Client: My target is a MORN repeat variant from Parapedobacter, possibly just one domain, and my binder is a nanobody.

Target: MKTLLLLCAALLTSGKTTPEVTLPAADTYFYGTLNGKKFTGRPGEFYYWFAGEDLFLSCNFSESEMFYAWINGMGPTARTGTFAWYDGSSYAGQKGKAILQQIIHGNSYSRPDTWRKVCEPGGHTKYQASEGGITISKIETANGETFLEGTMTATLWDNRTRCNAAKAADVSIAFRIAESKL

Starting design: QVQLQESGGGLVQAGDSLRLSCAASGRTSINDRFGWFRQAPGKEREFVAGIFVAIGYTHYADFVKGRFTISRDNVKNTVYLQMNSLKPEDTAVYYCAAKGFSSGGDRRDRRNYWGQGTQVTVSS

This is the structural model for those sequences.
């Protein structure tokens, strides 16, 4: 288990020509692709925290954009597992399901999300979740901090569109994040 | 880099109210995080309240029990702690805190920036 701390970043970068993380100098990260374009979380601006039994994460990746995600019913402490995207059908969420939002400051009409409403001919409606989810693959404690490692994959739809929102983004994320009360 | 200046501390009686202010200057982000911590003599610094300003999320230590409210004034760039029904146990130096952001991209810069602190003393 202690040895895995030294190798976690290498596992998350898929093994190609990637920055090597061998010891504490690069002990957190949050990066991926947004519509095929690479992004990196801004240093010092991504964390997880708990509110009751729900786990929350956030990451600023530009002056005006962030990812915000949560997992309902994670428990008062983190656990490993794969948590599929919530389909939007219940206001209270669903235990063991996750949500990812892209938040764009100053854009009140667009907040892409991992679910959408689907409206069919004849007025029938249903909800659709994105394929994928959040995977928490490792939990490690080092230097008095607890880190979560994992990945996310999602299709995001602008859920402010009443029905049948088109795809707004495809997202692929790898992370190693520390807890913060702030 | 963010800079923090607290004010509003003082000596009050049990049951009184007091509002602390924290003026923040410097870097602004959509995901700014601010909070209040306190430290009584001989004790470790402890979390009181936090605000995650991008979504208006607030959270509190259990001992607050609805007596304190954290809030923000975006125009003044000021974070407040409204403290009601004060008890002698609330006597402490109160510190405003914000998540540290390094302009140089240092991934180890996860520390809080702290104000100088303001003393709150609650007499019985």
């Amino acid at each position: 288990m202690k040895t895995l701390l030294l190798l976690c970043a290498a596992l998350l970068t898929s093994g190609k020509t990637t920055p090597e993380v061998t010891l504490p100098a690069a002990d957190t990260y949050f990066y991926g692709t947004l519509n095929g374009k690479k992004f990196t979380g801004r240093p010092g601006e991504f964390y997880y925290w708990f509110a009751g039994e729900d786990l929350f994460l956030s990451c600023n990746f530009s002056e005006s954009e962030m990812f915000y995600a949560w997992i309902n019913g994670m428990g008062p402490t983190a656990r490993t597992g794969t948590f599929a995207w919530y389909d939007g059908s219940s206001y209270a969420g669903q235990k063991g399901k996750a949500i990812l939002q892209q938040i764009i400051h100053g854009n009140s009409y667009s907040r892409p999300d991992t679910w959408r409403k689907v409206c069919e001919p004849g007025g029938h409606t249903k909800y659709q979740a994105s394929e994928g989810g959040i995977t928490i693959s490792k939990i490690e404690t080092a230097n008095g901090e607890t880190f979560l490692e994992g990945t996310m994959t999602a299709t995001l739809w602008d859920n402010r569109t009443r029905c049948n929102a088109a795809k707004a983004a495809d997202v692929s994320i790898a992370f190693r994040i520390a807890e913060s009360k702030l | 880099q963010v800079q923090l200046q607290e004010s509003g501390g003082g000596l009050v009686q049990a049951g009184d109210s007091l509002r602390l202010s924290c003026a923040a200057s410097g870097r602004t982000s959509i995901n700014d995080r601010f909070g209040w911590f306190r430290q009584a003599p001989g004790k470790e610094r402890e979390f009181v309240a936090g605000i995650f300003v991008a979504i208006g999320y607030t959270h509190y230590a259990d001992f607050v029990k609805g007596r304190f409210t954290i809030s923000r004034d975006n125009v003044k760039n000021t974070v407040y702690l409204q403290m009601n029904s004060l008890k002698p146990e609330d006597t402490a130096v109160y510190y405003c805190a914000a998540k540290g952001f390094s302009s140089g991209g240092d991934r180890r810069d996860r520390r809080n920036y702290w104000g100088q602190g303001t003393q709150v003393t609650v007499s019985s």

How does it sit?

Consultant: It lies across target strands rich in aromatic residues. Numbering sequentially along each chain, binder Arg33 in CDR1 rests on target Tyr47, Trp49 and Leu182, and binder Phe52 in CDR2 on target Trp49 and Tyr68. CDR3 reaches the target's Glu45, Glu145 and Ser180. All structures and binding effects here are computed, not measured in a laboratory.

Client: What does Y57T+G100Y do to the binder?

Consultant: Tyr57 in CDR2 grazes target Ala51, while Gly100 in CDR3 has no regular partner. The mutant is predicted to bind more weakly than the start. Its placement is uncertain, and either change could be responsible.

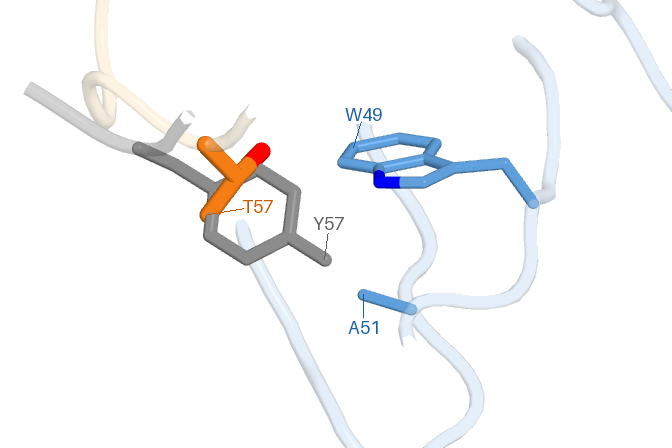
Y57T near target Trp49 and Ala51, with the old side chain gray, the new one orange and target residues blue. These views use one predicted model apiece and draw its polar contacts as dashes; only those that persist from model to model count as bonds in the text.

Client: And R33S+Y57I?

Consultant: Besides its packing, Arg33 hydrogen-bonds to the backbone of target Leu182; Tyr57 only brushes Ala51. Predicted binding is far weaker, with no reliable pose. Serine probably cannot match arginine's reach, though the two changes are not separated.

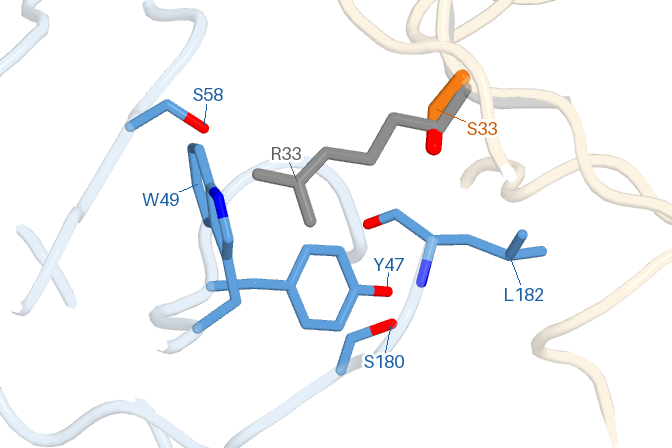
R33S overlaid on the earlier pose, near target Tyr47, Trp49 and Leu182.

Client: What about I30D, in CDR1?

Consultant: Ile30 lies against target Met66 and His105. This mutant is predicted to bind more tightly and becomes the running best. Asp30 holds no steady contact, but the nanobody shifts: its Ile55 meets target Phe56, and its Tyr57 hydrogen-bonds to target Asp54. Giving up one hydrophobic contact may let CDR2 settle better.

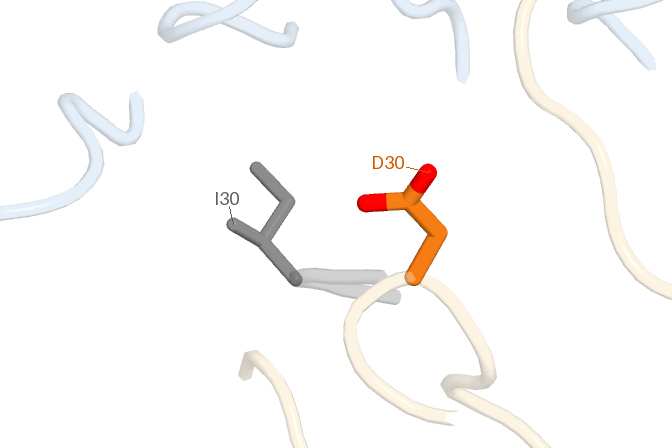
I30D, with the old binder overlaid on the new pose and no target residue close enough to draw.

Client: Suppose we add R110L.

Consultant: In the running best, Arg110 of CDR3 leans on target Tyr47. With leucine, the nanobody is expected to bind much more weakly, and no dependable pose emerges. With target Glu145 and Ser180 nearby, the spot may need a polar side chain.

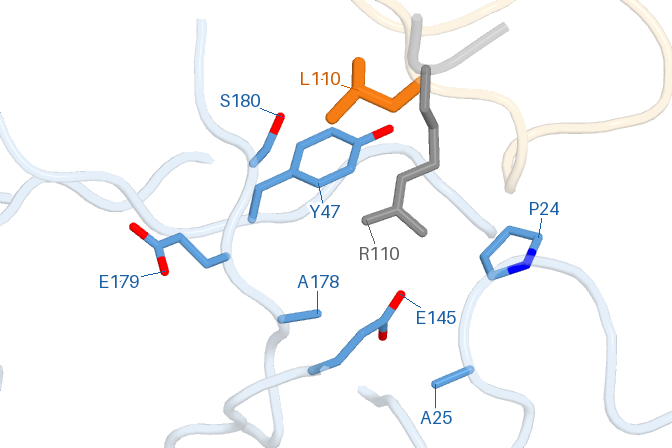
R110L overlaid on the earlier pose, near target Tyr47, Glu145 and Ser180.

Client: How does F52Y+F101R fare?

Consultant: Phe52 now nestles against target Trp49, Ala51 and Phe56, while Phe101 in CDR3 has no stable contact. The pair is predicted to bind far more weakly and cannot be placed with confidence. This mutant alone cannot tell us which change matters.

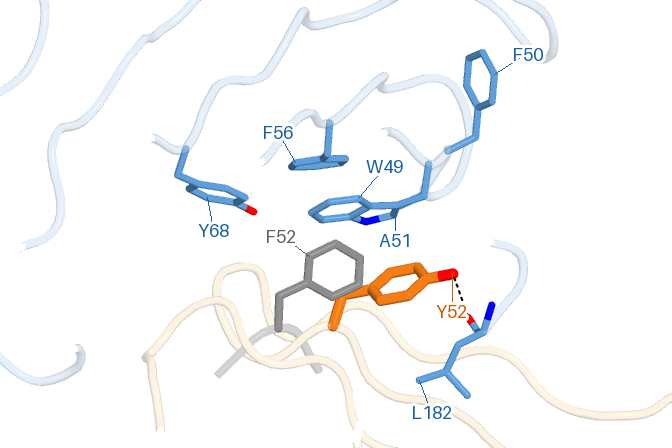
F52Y among target Trp49, Ala51, Phe56 and Tyr68.

Client: And F52Y by itself?

Consultant: That alters only the ring touching those three target residues. Again predicted binding is far weaker, without a trustworthy pose, so this change suffices for the loss. The added hydroxyl probably crowds a snug hydrophobic site or is buried without a partner.

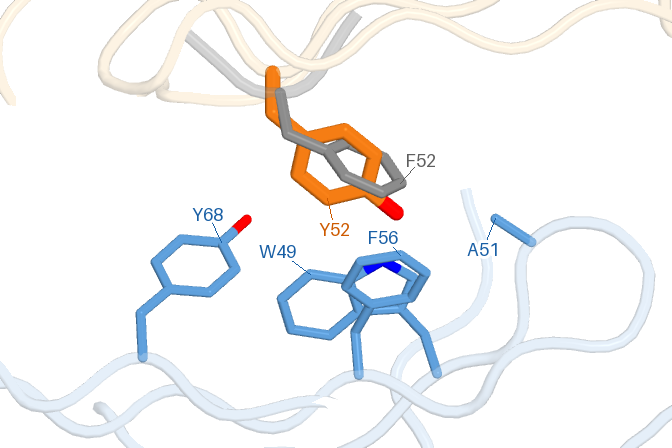
F52Y overlaid on the earlier pose, beside target Trp49, Ala51 and Phe56.

Client: What happens with G56D+F101R?

Consultant: Neither Gly56 in CDR2 nor Phe101 touches the target consistently. The model predicts tighter binding, and both changes join I30D in the running best. Asp56 has no steady partner, while Arg101 forms a salt bridge with target Glu45, despite the like charge of target Arg42 nearby. That bridge is a plausible cause, though Asp56 may contribute.

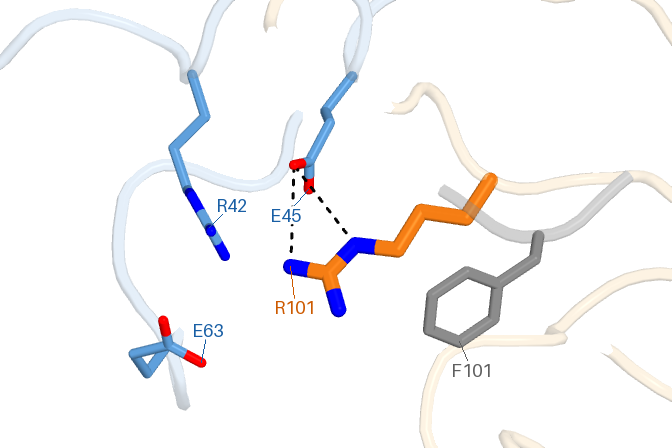
F101R near target Arg42, Glu45 and Glu63.

Client: What of F52V+S102Y?

Consultant: Phe52 has its hydrophobic site, and Ser102 in CDR3 skims the target loop at Gly44 and Glu45. This mutant is predicted to bind much more weakly. The pose moves, Val52 touches target Tyr68 instead, Tyr102 lies on Glu45, and binder Arg33 loses a hydrogen bond to target Ser180. Valine may be too small for the site, but Tyr102 could share the blame.

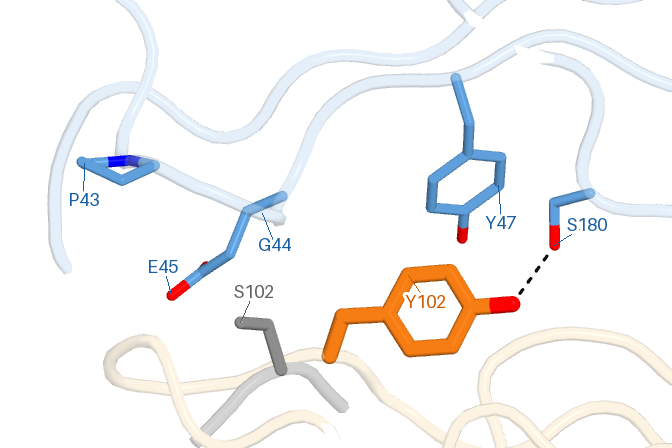
S102Y near target Pro43, Gly44 and Glu45.

Client: And D106E?

Consultant: Asp106 in CDR3 has no lasting target contact. Predicted binding is about the same, so the running best stands. Glu106 finds no partner either, although the pose shifts and binder Arg108 meets target Gly44. A longer acid seems to matter little here.

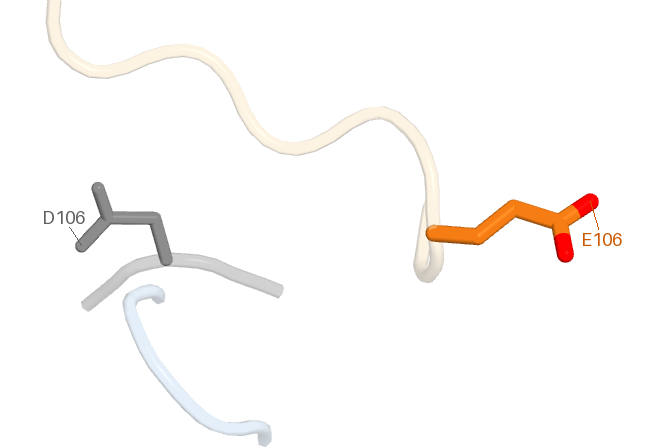
D106E, with the old binder overlaid on the new pose and no target residue within drawing range.

Client: How about S102T+N112F?

Consultant: Ser102 lightly touches target Gly44 and Glu45, and Asn112 in CDR3 rests on target Leu182. Together the changes are predicted to weaken binding. Thr102 keeps the light touch, but Phe112 has no steady contact, and in the shifted pose binder Arg33 loses its bond to the target's Ser180 backbone. The bulky ring may fit poorly beside the target's C-terminus, though it is not tested alone.

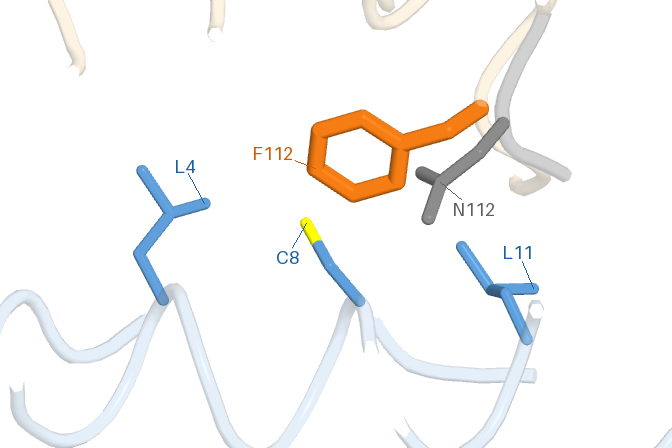
N112F, with the old binder overlaid on the new pose, near target Leu4, Cys8 and Leu11.

Client: What does R33H+R108K give?

Consultant: Arg33 lies on target Trp49 and hydrogen-bonds to both the side chain and backbone of Ser180. Arg108 in CDR3 pairs with target Glu145. The mutant is expected to bind far more weakly, and its position is unresolved. Lysine keeps the charge, whereas histidine is shorter and mostly neutral, so I suspect R33H without being able to isolate it.

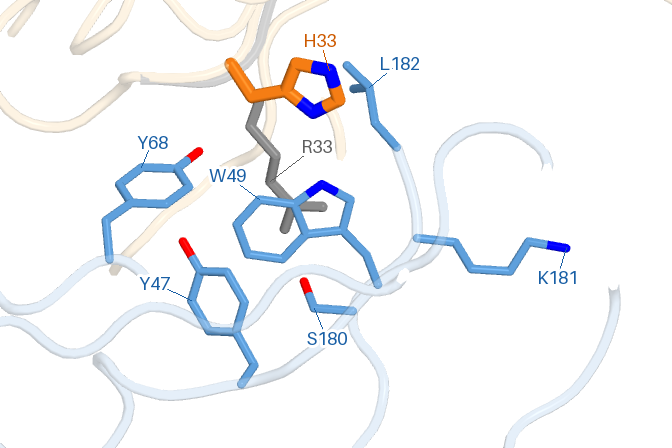
R33H overlaid on the earlier pose, near target Trp49, Ser180 and Leu182.

Client: And S29T+R110N?

Consultant: Ser29 in CDR1 grazes target His105. Arg110 by now forms a salt bridge with target Glu145 and touches Ser180. The mutant is predicted to bind more tightly, so both changes enter the running best. Thr29 has no steady contact; Asn110 rests on target Tyr47 and hydrogen-bonds to Ser180. Binder Arg107 gains salt bridges to target Asp27 and Glu145, and packing against Ala178. Asparagine may make room for Arg107 while supplying the polarity leucine lacks, though Thr29 could also help.

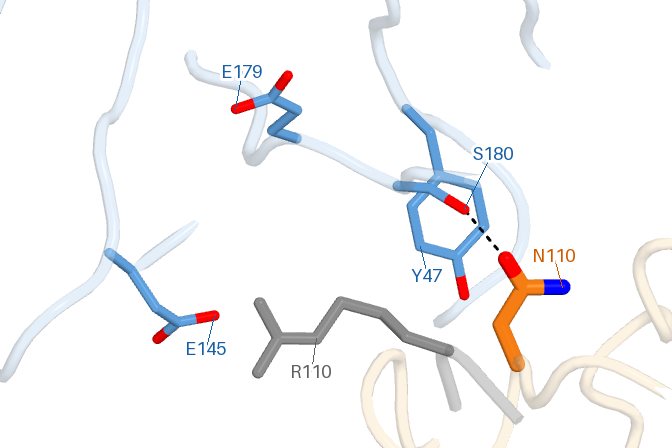
R110N near target Tyr47, Glu145 and Ser180.

Client: What about F52K?

Consultant: Phe52 still sits against target Trp49, Ala51 and Phe56. With lysine, predicted binding is much weaker and no convincing pose appears. A flexible, charged chain is probably a poor substitute for a flat, nonpolar ring there.

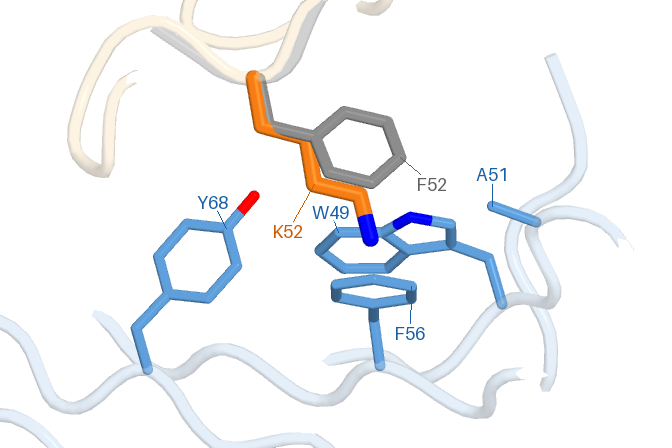
F52K overlaid on the earlier pose, among target Trp49, Ala51 and Phe56.

Client: And Y57F?

Consultant: Tyr57 lies on target Phe56 and hydrogen-bonds to target Asp54. The mutant is predicted to bind far more weakly, with no settled placement. Only the hydroxyl is removed, which suggests its bond to Asp54 is important.

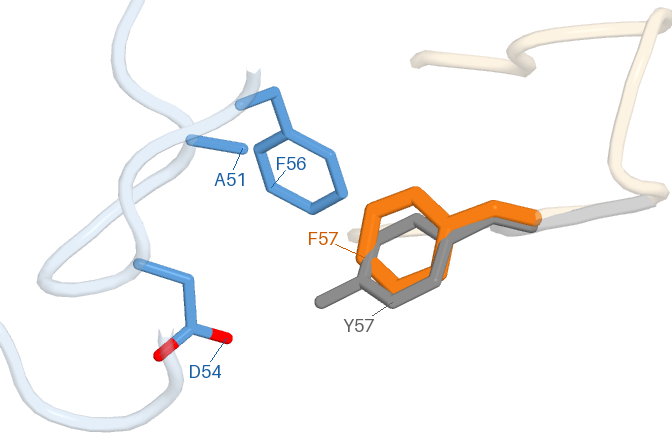
Y57F overlaid on the earlier pose, near target Ala51, Asp54 and Phe56.

Client: How does R101H compare?

Consultant: Arg101 pairs with target Glu45, close to target Arg42. Histidine gives weaker predicted binding. It touches Glu45 and hydrogen-bonds to it and to target Asn60, but the salt bridge is gone, as is the one from binder Arg108 to target Glu145. A full positive charge seems worth more than those hydrogen bonds.

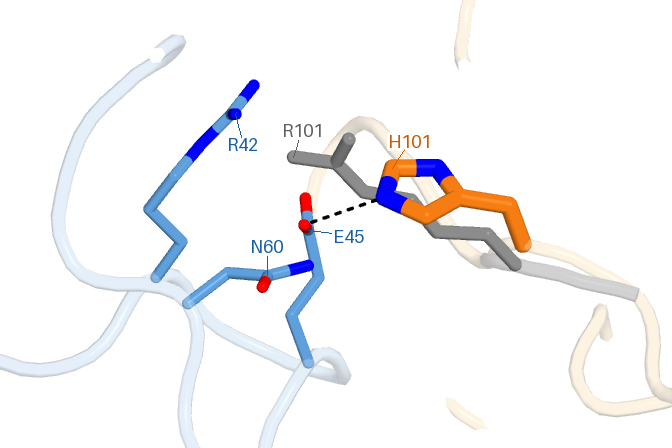
R101H near target Arg42, Glu45 and Asn60.

Client: What about R107Y?

Consultant: Arg107 in CDR3 bridges target Asp27 and Glu145, lies against Thr28, Tyr47, Phe147 and Ala178, and bonds to Tyr47 through its backbone. This mutant is predicted to bind more weakly. Tyr107 retains Thr28 and Ala178 and hydrogen-bonds to Glu145, but binder Asn110 loses its contacts. Binder Arg33 trades packing on target Ser180 for Tyr47, and binder Gly105 gains a backbone bond to target Gly44. These apparently cannot make up for the lost salt bridges.

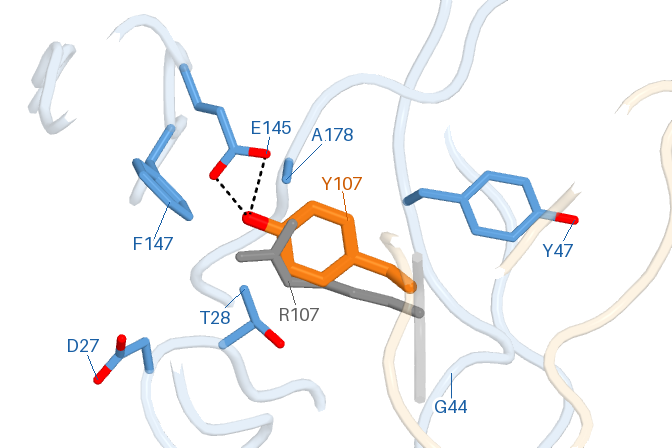
R107Y near target Asp27, Thr28, Tyr47 and Glu145.

Client: Which design is best overall?

Consultant: The one carrying S29T+I30D+G56D+F101R+R110N. It is predicted to bind far more tightly than the start, with a confidently modelled interface.

Final design: QVQLQESGGGLVQAGDSLRLSCAASGRTTDNDRFGWFRQAPGKEREFVAGIFVAIDYTHYADFVKGRFTISRDNVKNTVYLQMNSLKPEDTAVYYCAAKGRSSGGDRRDNRNYWGQGTQVTVSS

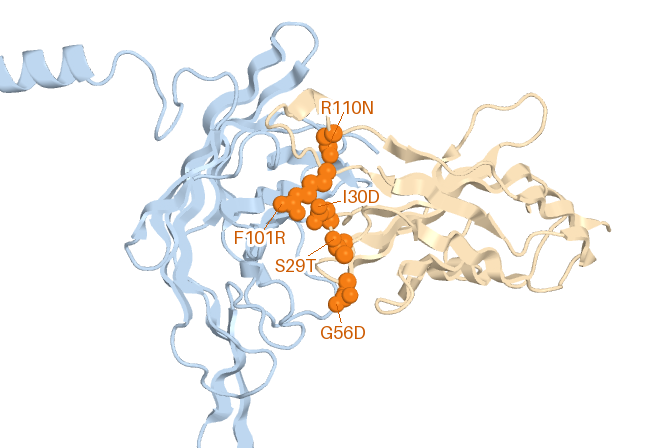
The whole final complex, with the target pale blue, the binder pale orange and the changed side chains as orange spheres.

Client: So what does this target want from a binder?

Consultant: On the target's strands, the predictions favor phenylalanine at binder position 52, against Trp49, Ala51 and Phe56, and tyrosine at 57, whose hydroxyl reaches Asp54. They favor keeping Arg33, which spans target Trp49 and Ser180, although it is only ever changed alongside another residue.

In CDR3, they favor arginines at 101 for target Glu45 and at 107 for target Asp27 and Glu145, joined there by binder Arg108. Small polar asparagines suit 110 and 112, beside the target's C-terminus. At binder position 30, aspartate is preferred to isoleucine, apparently through the overall pose.

The predictions argue against polar or smaller replacements for Phe52, removing the hydroxyl of Tyr57, leucine at 110, and trading the charges at 101 and 107 for hydrogen bonds.